The target is an NADPH-dependent FMN reductase from Actinomycetes, and the sequence shown may be one domain of it. Its site is largely hydrophobic, made of helical surfaces with neighbouring strands and loops. The binder is a 123-residue nanobody. All structures and binding effects here are computed, not measured.

Target sequence: MTARRIAVVTAGLSTPSSTRMLGDRLAHAALTELRTRGIDATSDVFELRDFAHDLTDNLLTGFAPPALEQMINSVVSADGLIVV

Starting nanobody: QVQLQESGGGLVQAGSSLRLACAATGSIFLILASGWYRQAPGKQRGMVAIIVVDGSTKYADSVKGRFTISRDNAKNTVYLQMNSLKPEDTATYYCHALALTVDGDGRSIDHYWGQGTQVTVSS

Folding the sequences together gives this model.
Amino acid sequence: MTARRIAVVTAGLSTPSSTRMLGDRLAHAALTELRTRGIDATSDVFELRDFAHDLTDNLLTGFAPPALEQMINSVVSADGLIVV
Amino acid sequence: QVQLQESGGGLVQAGSSLRLACAATGSIFLILASGWYRQAPGKQRGMVAIIVVDGSTKYADSVKGRFTISRDNAKNTVYLQMNSLKPEDTATYYCHALALTVDGDGRSIDHYWGQGTQVTVSS
């Protein structure tokens, strides 16, 4: 039995961004609530500004660099999604 | 599903301006990147301009200083302002987006293309 996975996607303009801090707090709250209900869970936080170069490359070439491909797969397959 | 619809193409004389728009509709949750591409008869489709979710842009060398990509996130619309048009800019212009969609239990991140709008620049 694998733990449930929550993907968090943030698109802040600052570093560190307020949306990243909100995303982290929302993820922590979600994991805490799941644990209270007896559900093992983890989260992964993806800040979209960190992928700007990879996103450009994906549009130009049609191929996702490995880090972007991993983010895409994680978002698509996650048990829950938080977008800020 | 996502639908991309281009508008603003036409026949103009060299030196004129045109503004293309690409409206995105459907189950869009977030547009990660958008772009304009063009294809002239007998040539491969080539990048013209890209705008990414963080606001960064990239342009083909042949259009730098003449074309400007921008977006209106409230309308899910991407624009291409084309100034100082040349006959060499004659092509079908396609809108392209990488988008996260959420529809019920379904979730995807995929590429979407519009049907194209013709731009013809006469001398």

Numbering runs sequentially along each chain, with no antibody scheme. At the outset, the binder's CDR1 and CDR2 loops and framework cover the target's Leu48 to Leu60, while CDR3 reaches from Asn58 across to Ile72, Val75 and Leu81. Each step mutates the binder and is compared with the running best, initially the starting design. Mutations are dropped unless said to be kept.

Suppose Leu100→Thr/Arg107→Tyr/Ile109→Trp were introduced. What would happen to binding? It would probably weaken greatly, and no reliable complex is predicted. All three original CDR3 residues touch the target's Val75, and Arg107 hydrogen-bonds to the backbone of Val75, Val76 and Ala78. Tyrosine is unlikely to reproduce those bonds, but the mutations cannot be judged separately.

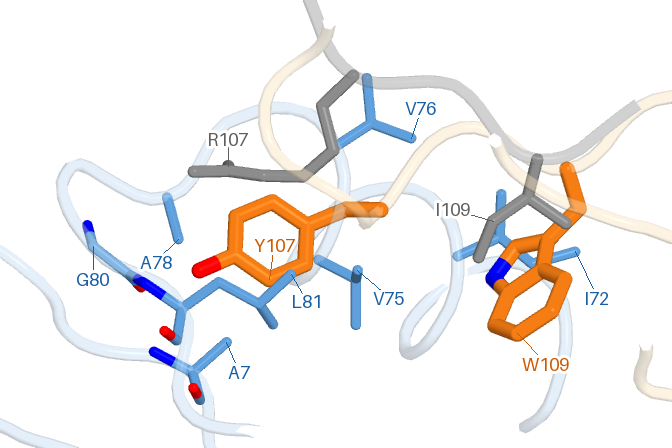
Arg107→Tyr/Ile109→Trp laid onto the earlier pose near the target's Ile72, Val75 and Leu81, with old side chains gray, new ones orange and target residues blue. Throughout, dashed lines are the polar contacts of just the one model drawn; the text follows the consensus of the predictions, so the two can differ.

True or false: Gly35→Glu/Leu98→Pro weakens predicted binding. True, severely, leaving the binder's placement uncertain. Gly35 in CDR1 has no steady target contact, while Leu98 in CDR3 rests on the target's Leu59. Glutamate may bring charge into a tight space, and proline may distort the loop.

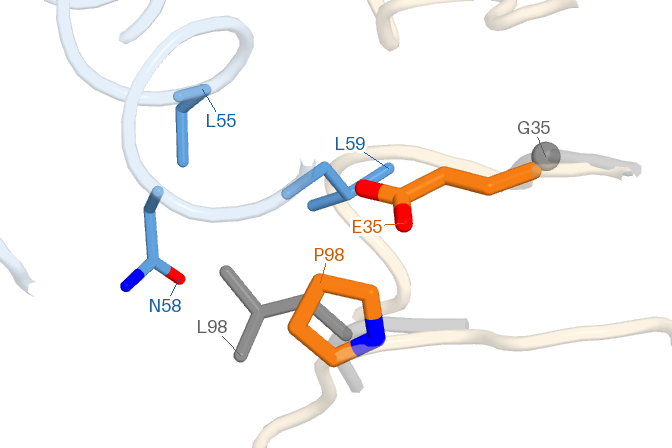
Gly35→Glu/Leu98→Pro laid onto the earlier pose near the target's Leu55, Asn58 and Leu59.

Relative to the running best, is Val52→Asn/Asp54→Val/Arg107→Ala predicted to bind more tightly or more loosely? Far more loosely, with no dependable docking. In CDR2, Val52 meets the target's Ala52 and Leu55, and Asp54 meets Arg49. Alanine cannot make Arg107's hydrogen bonds, though this step alone cannot assign blame.

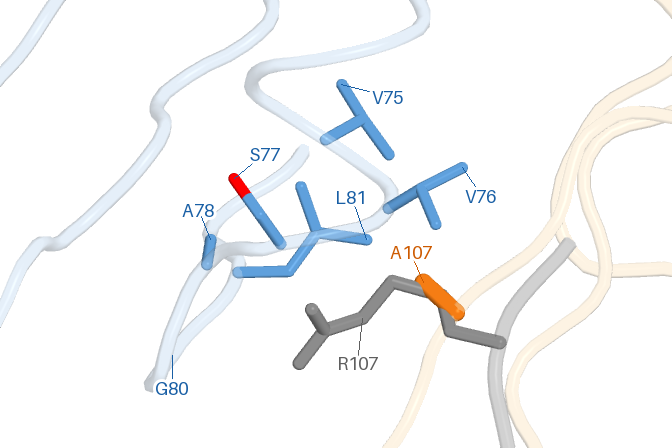
Arg107→Ala near the target's Val75, Val76, Ala78 and Leu81.

What would Ile109→Lys do to binding? It would likely weaken it sharply, and the modelled complex becomes unreliable. Ile109 lies against the target's Ile72 and Val75. This lone mutation suggests that the greasy patch tolerates a charged side chain poorly.

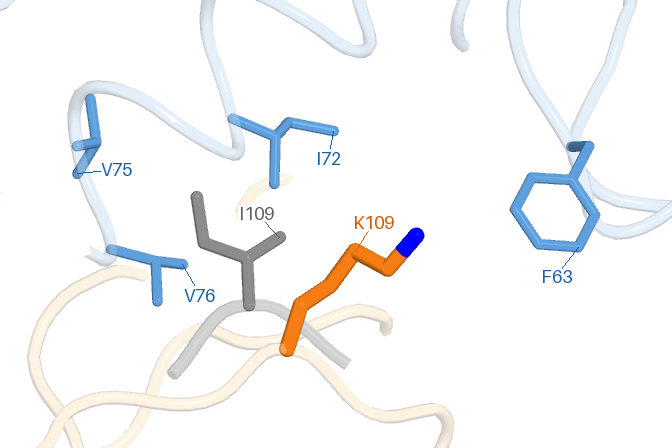
Ile109→Lys near the target's Ile72, Val75 and Val76.

True or false: Leu30→Asp/Asp54→Asn lowers predicted affinity. True, by a wide margin, and no convincing arrangement emerges. Leu30 in CDR1 only grazes the target's Val9 and Leu48, so aspartate would put charge beside hydrophobic residues. Asparagine also removes the negative charge next to the target's Arg49. Either could matter.

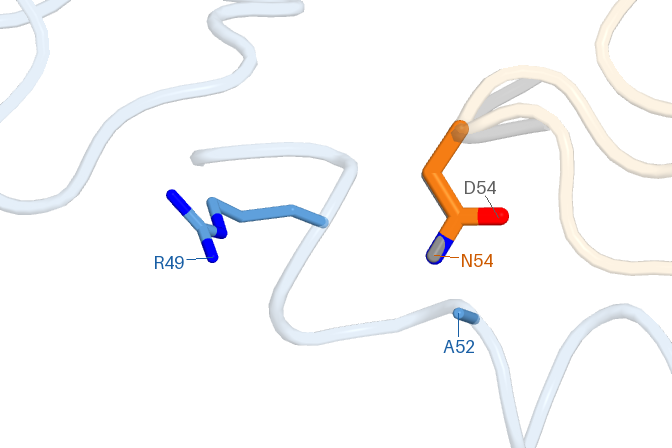
Asp54→Asn laid onto the earlier pose beside the target's Arg49 and Ala52.

Is the His111→Tyr variant predicted to be a tighter or a looser binder? Tighter. In CDR3, His111 hydrogen-bonds to the target's Asn58 and leans on Asn58 and Leu59. Tyrosine retains these contacts and adds a bond to the Asn58 backbone, plausibly through its longer reach, although the binder's Leu98 eases away from Leu59. The mutation is kept.

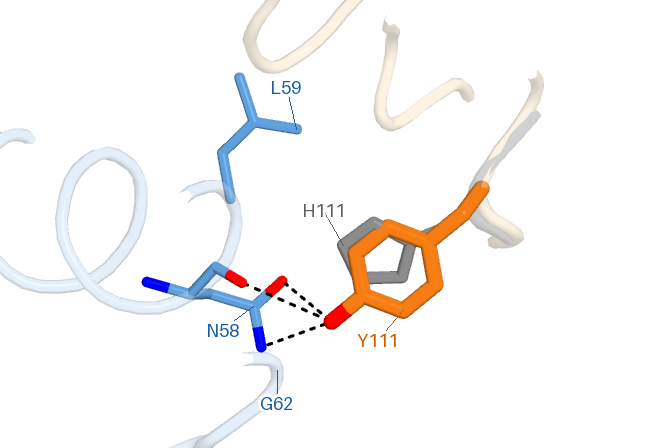
His111→Tyr near the target's Asn58, Leu59 and Gly62.

Suppose the binder carried Leu30→Trp/Ser56→Ile. How would binding respond? It would probably weaken. Tryptophan turns light contacts with the target's Val9, Leu48 and Val83 into close ones, and Ile56 in CDR2 settles against Leu13 and Ala52, where serine only brushed Ala52. These added contacts do not explain the decline.

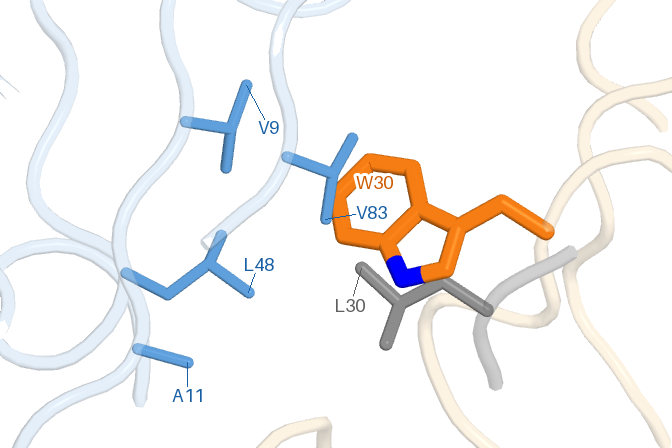
Leu30→Trp near the target's Val9, Leu48 and Val83.

True or false: Leu32→Ile/Gly35→Asp/Arg107→Thr is expected to weaken binding. True, greatly. Ile32 in CDR1 adds the target's Leu55 to its Leu48 contact, but Thr107 loses the backbone hydrogen bonds and Asp35 places charge near Leu59. The binder's His96 and Tyr111 lose their hold on Leu59, and Leu100 on Val75, so both patches appear to suffer.

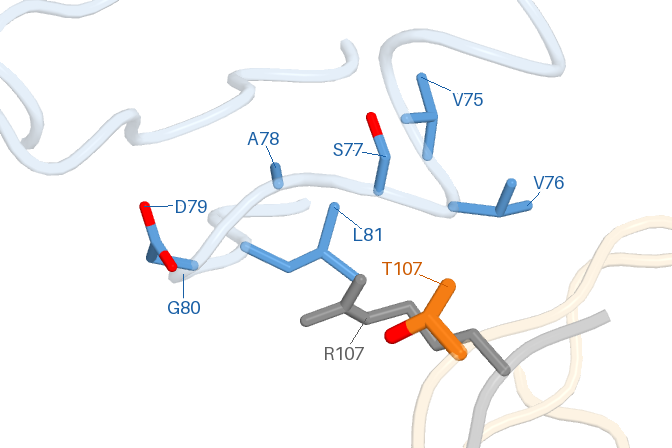
Arg107→Thr near the target's Val75, Val76, Ala78 and Leu81.

Does Ile50→Arg give tighter or looser predicted binding than the running best? Much looser, with no trustworthy placement. Ile50 in CDR2 sits against the target's Thr56, Leu59 and Leu60. A long, charged arginine is probably hard to bury among those leucines.

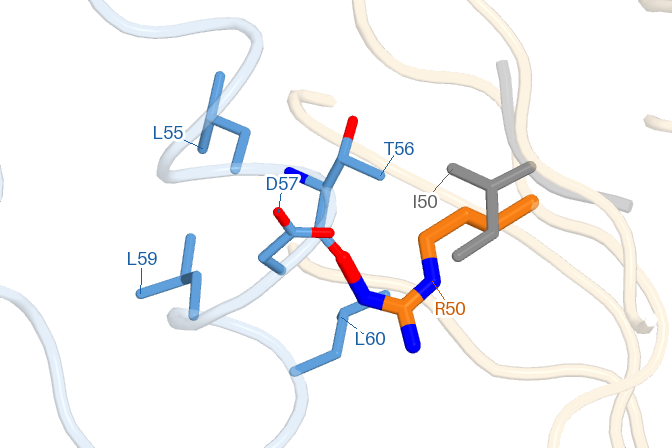
Ile50→Arg near the target's Thr56, Leu59 and Leu60.

What would happen to binding with Leu32→Met/Val53→Trp/Arg107→Val? It would likely fall steeply, and the predicted complex is doubtful. Leu32 and CDR2's Val53 both touch the target's Leu48, where tryptophan may be too bulky. Valine also cannot supply Arg107's hydrogen bonds, so the cause remains unresolved.

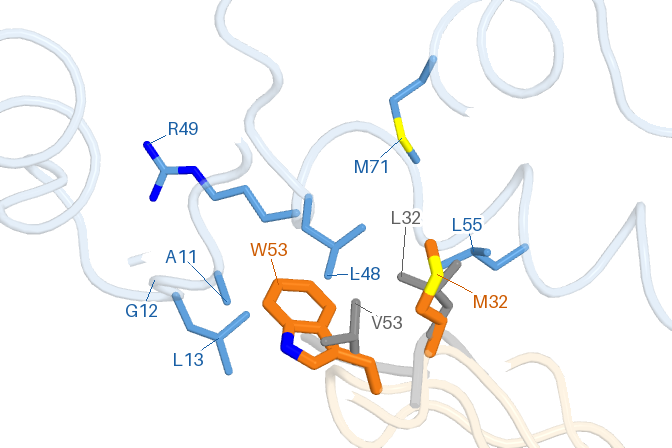
Leu32→Met/Val53→Trp near the target's Leu13, Leu48 and Leu55.

True or false: Val52→Asn/Asp54→Val makes for a weaker binder in the prediction. False, it becomes stronger, and both mutations are kept. Asn52 gives up valine's contact with the target's Leu55 but hydrogen-bonds to Thr56 and the Ala52 backbone. Val54 touches Ala52 as well as Arg49, and the binder's Ala33 gains Leu55. This pair fared badly alongside Arg107→Ala, which points to the lost arginine, although that earlier variant also lacked Tyr111.

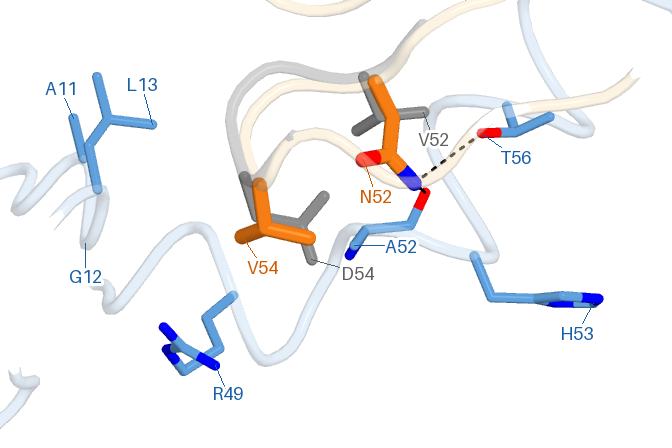
Val52→Asn/Asp54→Val near the target's Arg49, Ala52 and Thr56.

Is predicted binding tighter or looser with Phe29→Leu/Ala33→Val/Asp105→Arg? Tighter, and all three are kept. In CDR1, Leu29 sits more lightly on the target's Val83 than phenylalanine did, while Val33 offers more bulk to the same Leu55 and Leu59. Neither residue at CDR3 position 105 makes steady contact. Elsewhere, framework Tyr37 gains a hydrogen bond to the Leu59 backbone, Val54 reaches Leu13, and Arg107 closes on Val75. The fit may be snugger overall, but no single mutation can be credited.

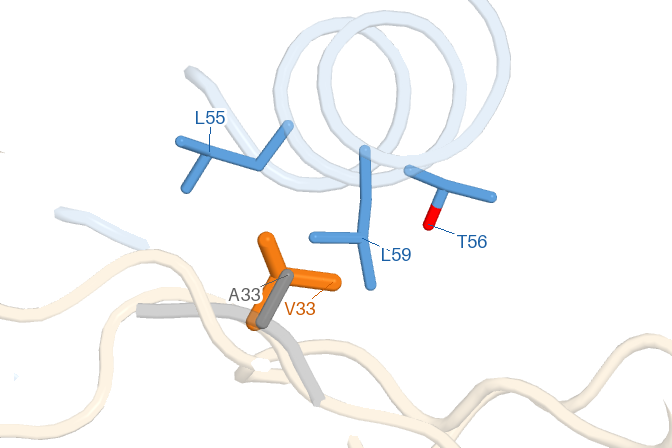
Ala33→Val near the target's Leu55, Thr56 and Leu59.

Suppose Leu32→Phe were made. What would binding do? It would probably weaken. The ring retains leucine's contacts with the target's Leu48 and Leu55 and adds Met71, yet Arg107 no longer lies closely against Val75 and Val76. The extra bulk may shift the binder at CDR3's expense.

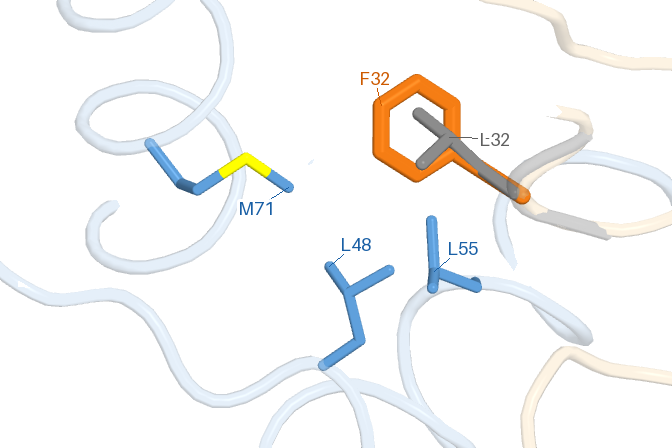
Leu32→Phe near the target's Leu48, Leu55 and Met71.

True or false: Val54→Ile/Ser108→Asp weakens modelled binding. False, it barely shifts, and the running best stands. Isoleucine stays on the target's Arg49 and Ala52 but loses Leu13. CDR3 position 108 only skims Val76 with either side chain, which may explain why charge is tolerated there.

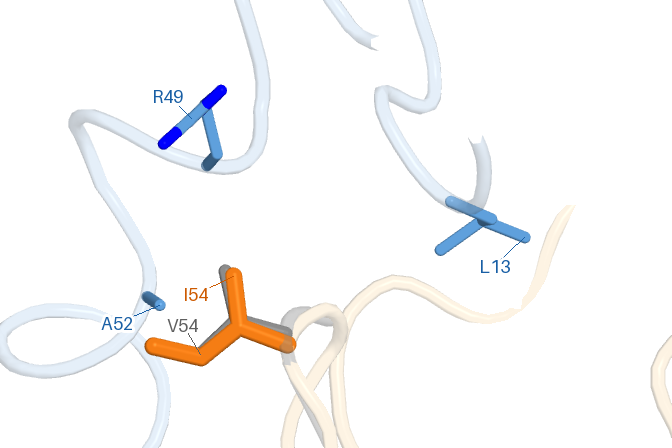
Val54→Ile near the target's Leu13, Arg49 and Ala52.

Against the running best, is Leu98→Gln predicted to bind more tightly or more loosely? Far more loosely. Leucine only brushes the target's Leu55, Asn58 and Leu59, and glutamine does likewise, also skimming Ile72. However, Tyr37 loses its hydrogen bond and Leu100 leaves Val75. Leu98 may support its neighbours in a hydrophobic space that suits an amide poorly.

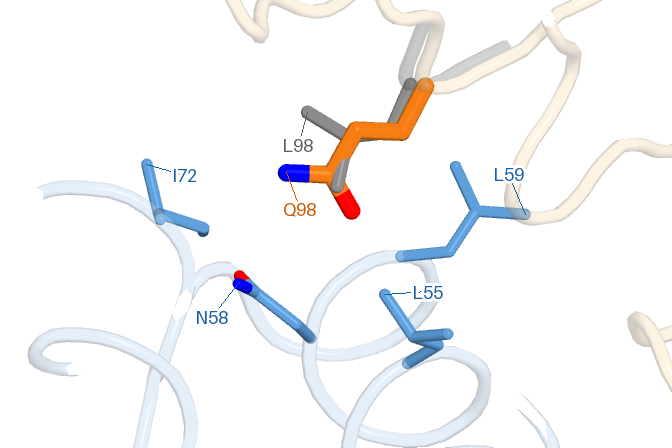
Leu98→Gln near the target's Leu55, Leu59 and Ile72.

How would binding change with Val33→Ala/Val53→Ser/Arg107→Ala? It would likely weaken. Ala33 still meets the target's Leu55 and Leu59, but Ser53 gives up valine's close fit to Leu48 and Ala52. Ala107 loses the backbone hydrogen bonds, and Tyr37's bond goes too. The smaller side chains probably leave the interface underfilled.

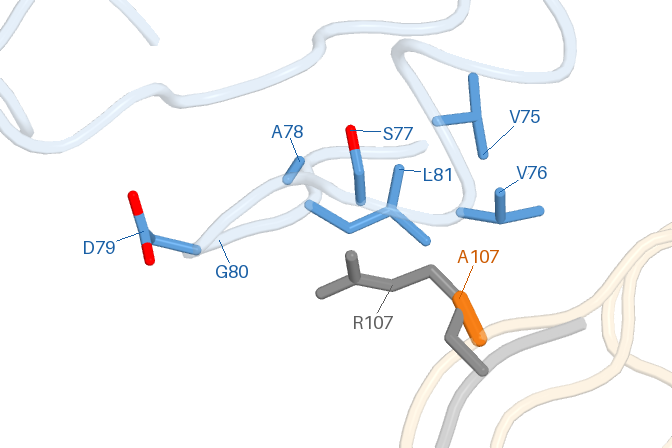
Arg107→Ala near the target's Val75, Val76, Ala78 and Leu81.

True or false: Val54→Glu/Ile109→Thr reduces predicted affinity. True. Glutamate might seem a partner for the target's Arg49, yet it loses that contact and Leu13, retaining only Ala52. Threonine holds Ile72 but lets go of Val75 and Val76, while Arg107 and Tyr111 each lose a backbone hydrogen bond. Reduced hydrophobic cover at either position could contribute.

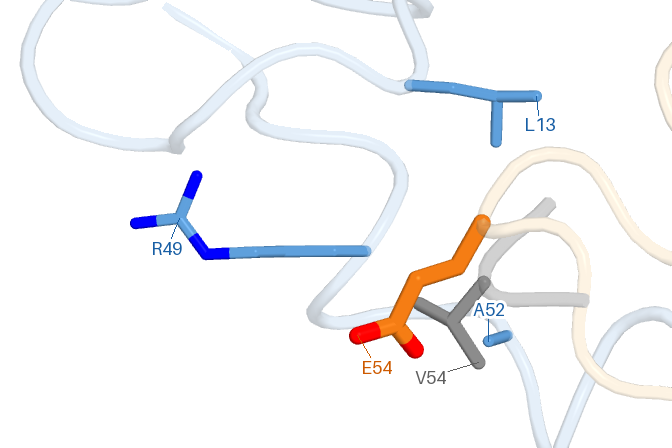
Val54→Glu near the target's Leu13, Arg49 and Ala52.

Is Gly35→Gln/Arg107→Ser expected to bind more tightly or more loosely? Much more loosely. Glutamine presses on the target's Leu59, but framework Tyr37 loses its bond there and CDR2's Lys58 leaves Leu60, suggesting crowding. Serine makes none of arginine's hydrogen bonds to the target and only grazes Val75, Val76 and Leu81.

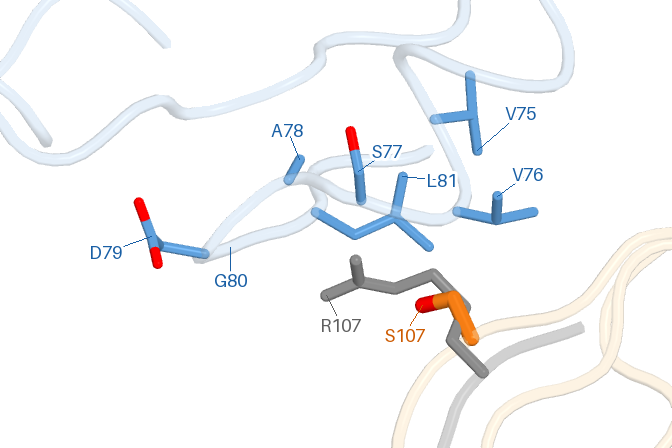
Arg107→Ser near the target's Val75, Val76, Ala78 and Leu81.

Suppose Val53→Leu/Arg107→Gly/Ser108→Val were introduced. What would happen to binding? It would probably weaken. Leu53 stays on the target's Leu48 and trades Ala52 for Arg49, while position 108 remains marginal. Glycine removes Arg107's hydrogen bonds, and Leu100, Ile109 and Tyr111 all lose contacts, consistent with a loosened CDR3.

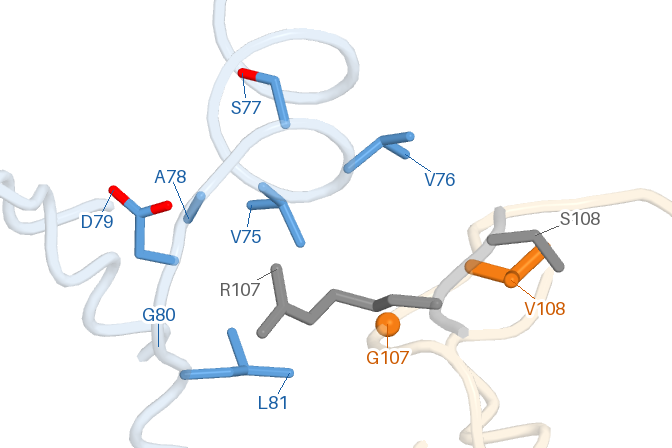
Arg107→Gly/Ser108→Val near the target's Val75, Val76 and Leu81.

The best design overall carries Phe29→Leu/Ala33→Val/Val52→Asn/Asp54→Val/Asp105→Arg/His111→Tyr. It is predicted to bind far better than the starting nanobody, with a confidently modelled interface.

Final sequence: QVQLQESGGGLVQAGSSLRLACAATGSILLILVSGWYRQAPGKQRGMVAIINVVGSTKYADSVKGRFTISRDNAKNTVYLQMNSLKPEDTATYYCHALALTVDGRGRSIDYYWGQGTQVTVSS

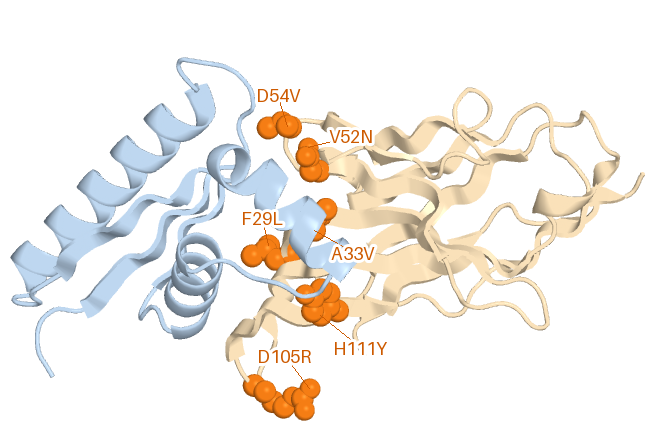
The whole final complex, with the target pale blue, the binder pale orange and side chains that differ from the start as orange spheres.

For this target, the predictions favor moderately sized hydrophobic side chains held in place by hydrogen bonds. The binder's Leu32, Val33, Ile50 and Val53 cover the target's Leu48, Leu55, Leu59 and Leu60, with support from Met47, His96 and probably Leu98. Val54 fits beside Leu13, Arg49 and Ala52, while Leu100 and Ile109 cover the patch around Val75.

The favored polar residues have definite partners on the target: Tyr37 bonds to the Leu59 backbone, Asn52 to Thr56, Tyr111 to Asn58, and Arg107 to the backbone of Val75, Val76 and Ala78. Every variant replacing Arg107 or Gly35 fares worse, though each also carries other mutations, so both are best retained. The clearest predicted liabilities are positive charge at binder positions 50 and 109, a polar amide at 98 and an aromatic ring at 32. Added bulk is not favored simply because it touches more of the target.